User: How does this 84-residue minibinder sit on the headpiece (HP) domain of bovine villin-1?

Target: SGPLPIFPLEQLVNKPTEELPEGVDPSRREEHLSIEDFTRALGMTPSAFWALPRWKQQNLKKEKGLF

Starting design: MTDEEIIAEFRRLIREAGEVLAQVKNPEAKGFLDIMSEAYAAFLRSIAKGRPNAREYAERRLEDMRITIEEMREEVERERAAAQ

A model of the two together, with the target as the first chain:
Amino acid sequence: SGPLPIFPLEQLVNKPTEELPEGVDPSRREEHLSIEDFTRALGMTPSAFWALPRWKQQNLKKEKGLF
Amino acid sequence: MTDEEIIAEFRRLIREAGEVLAQVKNPEAKGFLDIMSEAYAAFLRSIAKGRPNAREYAERRLEDMRITIEEMREEVERERAAAQ
Repeated sequence: SGPLPIFPLEQLVNKPTEELPEGVDPSRREEHLSIEDFTRALGMTPSAFWALPRWKQQNLKKEKGLF
Repeated sequence: MTDEEIIAEFRRLIREAGEVLAQVKNPEAKGFLDIMSEAYAAFLRSIAKGRPNAREYAERRLEDMRITIEEMREEVERERAAAQ
């Protein structure tokens, strides 16, 4: 399939699931960010983030408002 | 999965997570039960509002939970080994 749609961070961060733009997977909000917004929001590169254990990924996303 | 099967699976995994987390000492893991509960509540709201793809997204959440529970079991084992 094609790439996921990209949204500005402000449309995804600290939003209830119900208020997310159409086409956003709430369980994967970070995958809808540009690389720049990803790094700004999560404080690390995508490759560093995906190397974390899943539970740490979930905790970080919760802390940063992207869960 | 059906809505009812997803509900049952969330409840099952939350119970299993509670049992495993009672054994883990690492404080970084202690908030995960709240995280699972929020995912479950979000699914319930999503189906109540008729949101498209609610089941597909919930199934991805469930897979994350299964993986995380296994990681917590591994953490318990590491902690036990370190205590010897």

Reply: Binder helix 2 runs past target Trp55, Asn59, Lys62 and Phe67 to Thr17 and Glu18. Helix 3 follows the target's Asp25 to Arg28 loop and reaches its Arg54 and Trp55. All structures and outcomes here are computed, so real binding may differ.

Each mutant is compared with the reference, the best design so far. Residues are the binder's unless marked as the target's.

User: I'm worried A39M might wreck binding. Should I be?

Reply: Binding is predicted to worsen, yes. In helix 2, Met39 rests against target Phe67 just as alanine does, and Phe32 gains contact with target Trp55 and Asn59. These contacts don't explain the decline.

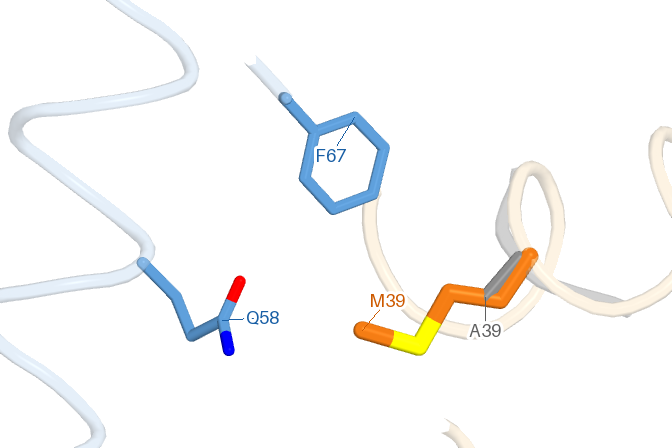
A39M beside target Gln58 and Phe67, with the old side chain gray, the new one orange and target residues blue. The close-ups each come from a single predicted structure, whose polar contacts are dashed; some don't hold up in repeat predictions, and the text doesn't count them.

User: Tell me what M72D does to affinity.

Reply: It lowers predicted affinity sharply. Met72 in helix 3 lies against target Trp55, which aspartate hardly reaches. Putting a charge beside that largely nonpolar ring is probably costly. Farther away, Arg45 and Lys49 let go of target Glu18.

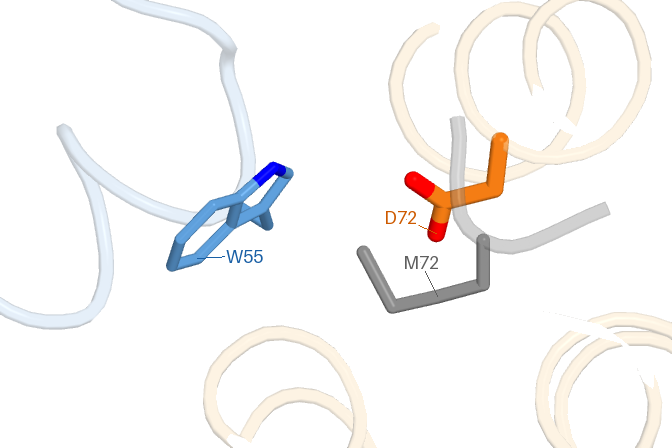
M72D beside target Trp55.

User: Predict the outcome of R45K with E71D on complex formation.

Reply: Complex formation is predicted to be disfavored. Lys45 in helix 2 loses arginine's salt bridge to target Glu18. Glu71 in helix 3 hydrogen-bonds to the backbone of target Arg54 and Trp55, while aspartate keeps only the first bond. Both replacements may lack reach, though their effects can't be separated.

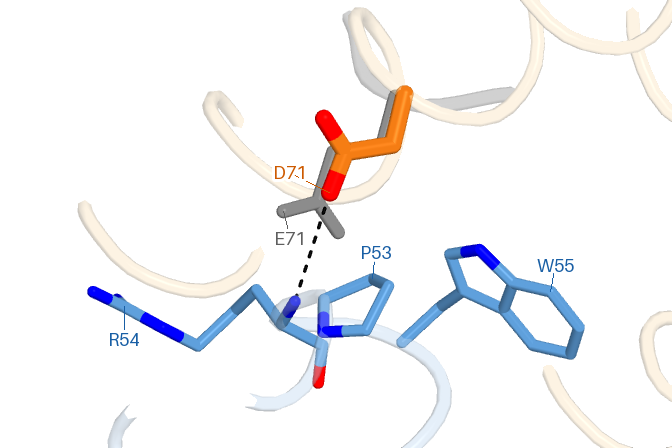
E71D with target Pro53, Arg54 and Trp55.

User: Would A29M with E70A be a step backward?

Reply: No, a predicted step forward, and this mutant becomes the reference. Ala29 in helix 2 only grazes target Trp55, whereas methionine settles against it as Met72 loses that contact. Position 70 in helix 3 has no consistent target contact either way. Covering the ring is a plausible benefit, but neither change is tested alone.

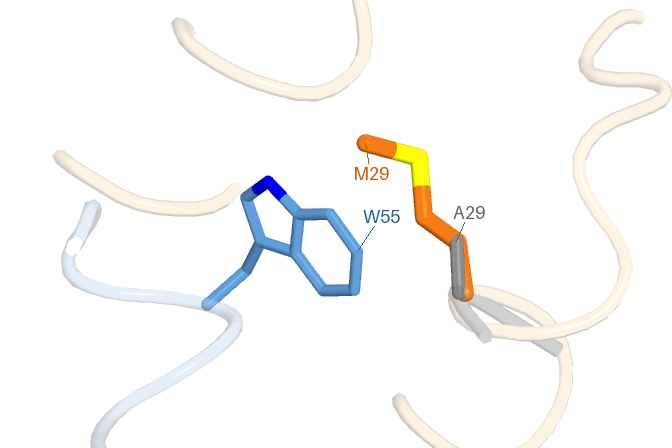
A29M beside target Trp55.

User: Is R51Y deleterious to binding?

Reply: No, it is predicted to be about neutral, so the reference stays. Arg51, in the loop between the two helices, touches target Glu18, and tyrosine adds target Thr17. Arg60 gains a salt bridge to target Glu31 while Arg45 loses its own to target Glu18, so gains and losses may cancel.

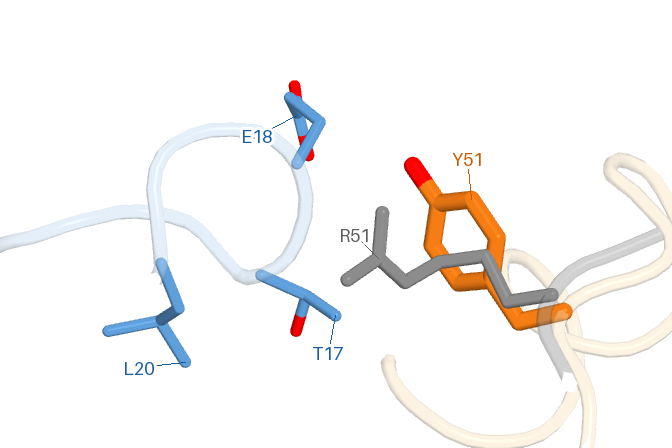
R51Y with target Thr17, Glu18 and Leu20.

User: Should I worry about combining E28L, K49R and Y57R?

Reply: Yes, predicted binding is far worse. In helix 2, Leu28 preserves the contacts with target Trp55 and Asn59, and Arg49 still pairs with target Glu18. In helix 3, Arg57 keeps tyrosine's contacts with target Asp25 and Pro26 and adds a salt bridge to the former. However, Glu38, Arg45 and Asp64 lose their bridges to target Lys62, Glu18 and Arg28, respectively, which may outweigh that gain.

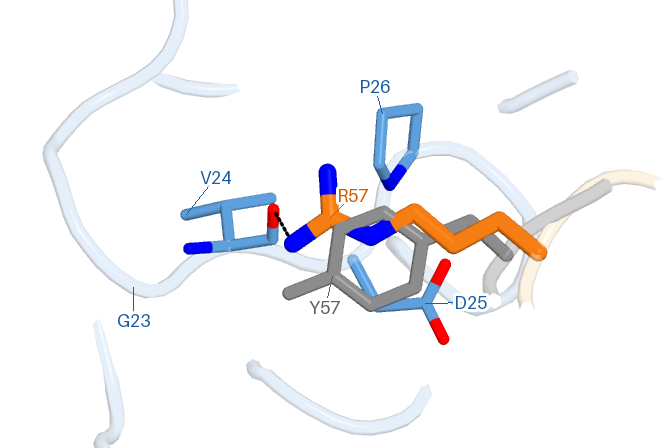
Y57R with target Gly23, Val24, Asp25 and Pro26.

User: What does E71N do to affinity?

Reply: It lowers the modelled affinity. Asparagine holds on to target Trp55 but gives up glutamate's contacts with target Pro53 and Arg54, including a backbone hydrogen bond. Exposed backbone NH groups at the start of a helix welcome a negative charge, which likely makes the longer, charged glutamate a better fit.

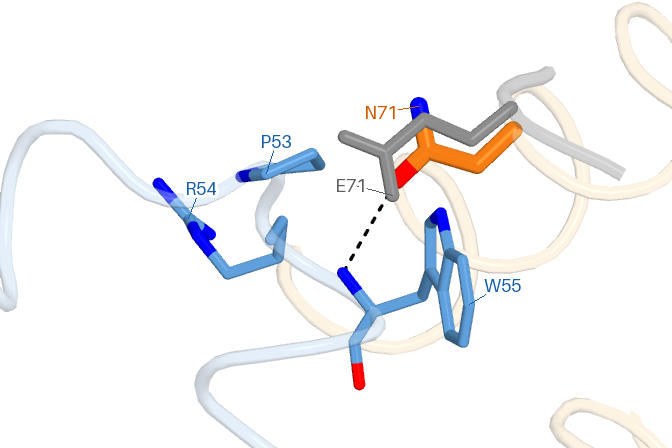
E71N with target Pro53, Arg54 and Trp55.

User: Predict how I35E with Y57K affects complex formation.

Reply: It is predicted to be strongly disfavored. Ile35 in helix 2 nestles against target Lys62 and Phe67. Glutamate trades that packing for a salt bridge to the lysine, while Glu38 loses its own. Lys57 gives up tyrosine's fit against target Asp25 and Pro26. Lost packing at either site could be responsible.

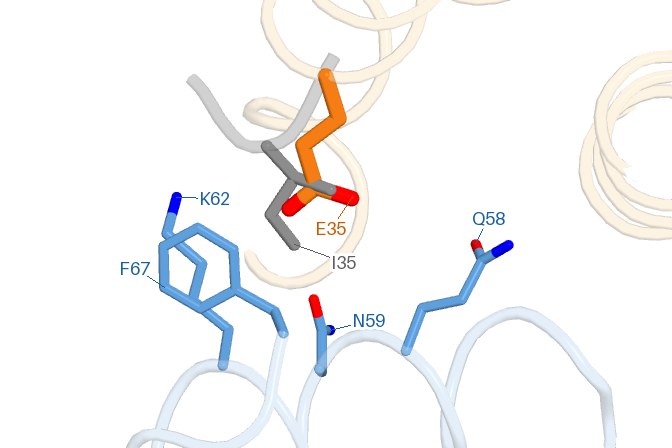
I35E with target Gln58, Asn59, Lys62 and Phe67.

User: Would I35R set this binder back?

Reply: No, it is a predicted advance and becomes the reference. Arg35 leaves isoleucine's partners, target Lys62 and Phe67, and hydrogen-bonds to target Asn59. Neighboring Met36 takes up both vacated contacts and adds target Gln58. The benefit may come from gaining a polar bond while that patch stays covered.

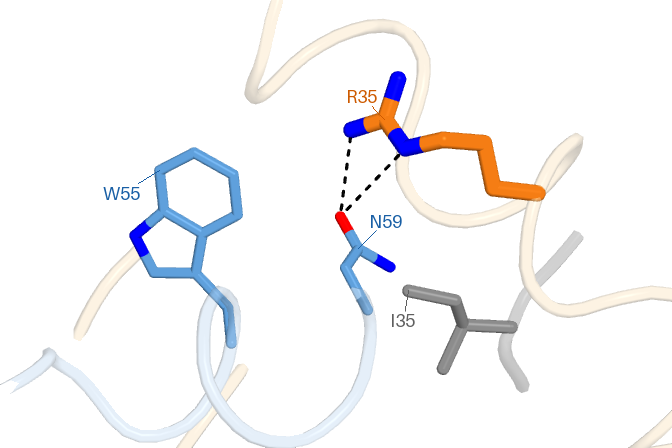
I35R with target Trp55 and Asn59, the old binder overlaid on the new pose.

User: Is the combination of R35H, R61V and E71V deleterious?

Reply: Yes, severely so in the prediction. In the reference, Arg35 bonds to target Asn59, Arg61 in helix 3 lies against target Ser27 and Phe67, and Glu71 grips the backbone of target Arg54 and Trp55. The mutant can't be placed reliably, so its contacts are unknown. Shortening all three side chains may remove too many anchors.

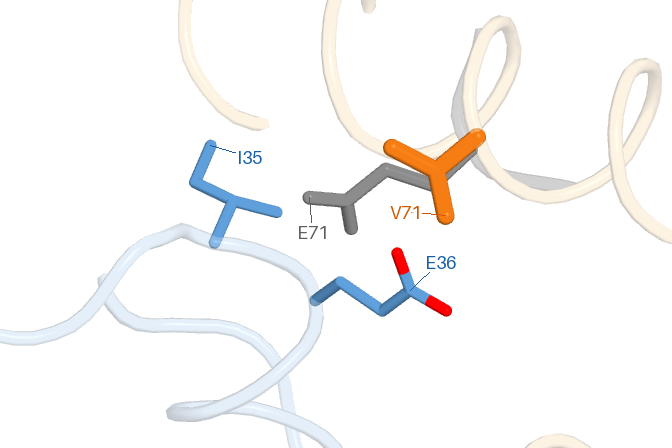
E71V with target Ile35 and Glu36, the old binder overlaid on the new pose.

User: Should I be concerned about M29L, A39M and R61W together?

Reply: Yes, binding is expected to be much weaker. Leu29 still meets target Trp55. Met39 keeps target Phe67 but loses target Lys62, and Trp61 lies on target Pro26 and Ser27 without arginine's contact to target Phe67. The binder shifts, and Met36 leaves target Gln58 and Lys62. Added bulk may disturb the fit, but no single change can be blamed.

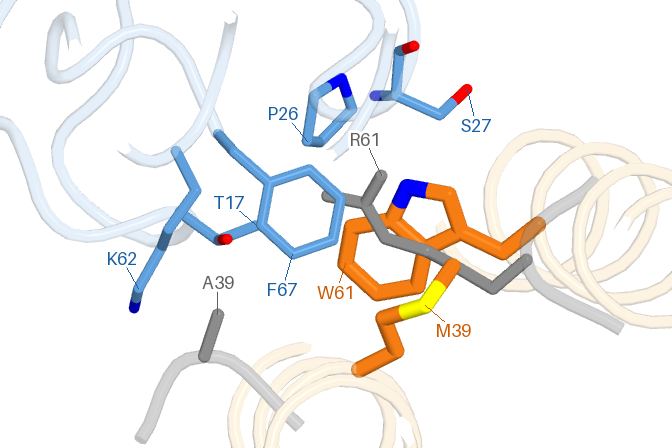
R61W and A39M with target Thr17, Pro26, Ser27, Lys62 and Phe67.

User: Tell me what F32L with M36I does to affinity.

Reply: It leaves predicted affinity about unchanged, and the reference stays. In helix 2, Phe32 spans target Trp55, Gln58 and Asn59, while leucine keeps only the tryptophan. Ile36 retains none of methionine's contacts. Arg35 moves onto target Lys62 and Glu28 regains a backbone hydrogen bond to target Asn59, perhaps compensating.

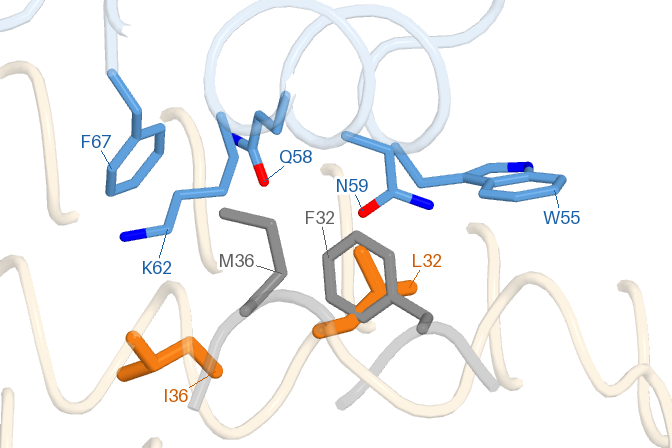
F32L and M36I with target Trp55, Gln58, Asn59, Lys62 and Phe67.

User: What is the outlook for complex formation with R61E?

Reply: It is predicted to be heavily disfavored. Arg61 sits near target Lys61, so reversing its charge might look attractive. Yet glutamate scarcely reaches target Ser27 and Phe67, the binder shifts, and Phe32 comes away from the target. Arginine's packing apparently matters more than the nearby repulsion.

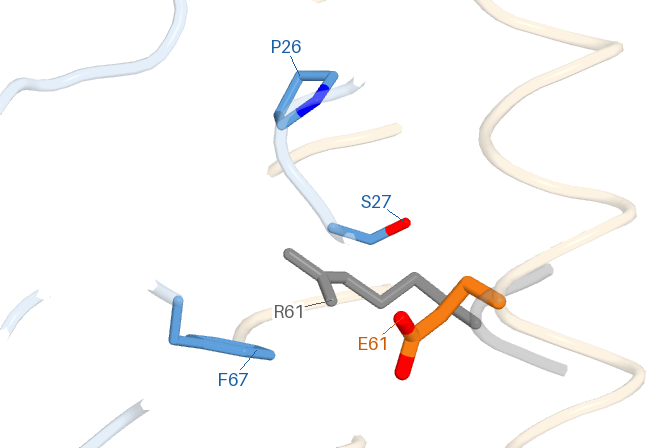
R61E with target Pro26, Ser27 and Phe67.

User: Would F32L, A54V and T68I together be a step backward?

Reply: No, a slight predicted step forward, making this the reference. In helix 3, Thr68 touches target Trp55 and hydrogen-bonds to target Gln58. Isoleucine drops that bond but packs against both, plus target Arg54. Leu32 again keeps only target Trp55, and position 54 has no consistent target contact before or after. The broader nonpolar contact of Ile68 may help, but the pose shifts and that change isn't isolated.

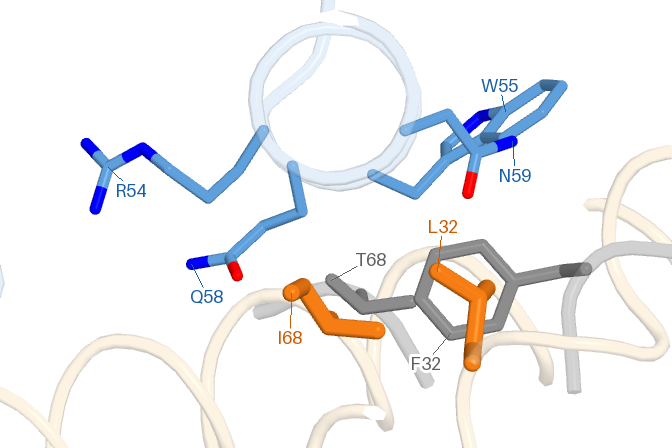
T68I and F32L with target Arg54, Trp55, Gln58 and Asn59.

User: Which design comes out best overall?

Reply: The latest reference, carrying A29M, F32L, I35R, A54V, T68I and E70A. It is predicted to be far better than the start, with a confidently modelled interface.

Final design: MTDEEIIAEFRRLIREAGEVLAQVKNPEMKGLLDRMSEAYAAFLRSIAKGRPNVREYAERRLEDMRIIIAEMREEVERERAAAQ

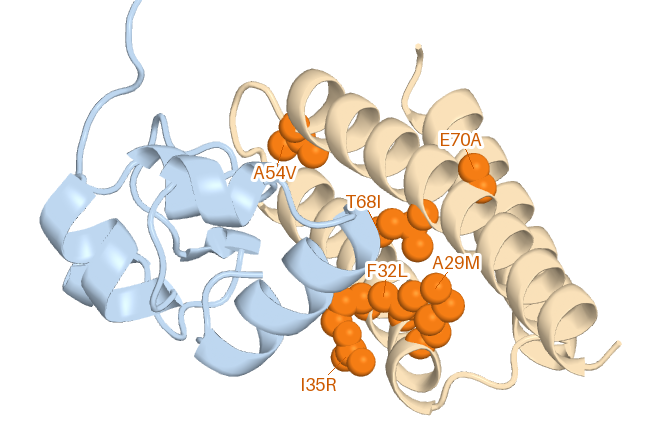
The final complex, with the target pale blue, the binder pale orange and side chains that differ from the start as orange spheres.

User: What does this target want from a binder?

Reply: The predictions favor nonpolar side chains around target Trp55, here Met29, Leu32 and Ile68, though each arrives alongside other changes. They also favor two long, charged anchors: Glu71 for the backbone of target Arg54 and Trp55, and Arg61 for target Ser27 and Phe67. At position 35 arginine beats isoleucine, although its partners vary and it ends up against target Lys62 and Phe67.

Around these, the final model has Tyr57 on the target's Val24 to Pro26 stretch, and salt bridges from Glu38, Arg45, Arg60 and Asp64 to target Lys62, Glu18, Asp25 and Arg54, respectively.

The predictions argue against aspartate at 72, glutamate at 61, methionine at 39 and shorter side chains at 71. Positive residues at 57 are suspect too, though seen only in combinations. A new salt bridge does not guarantee better predicted binding when packing or other charge pairs are lost along the way.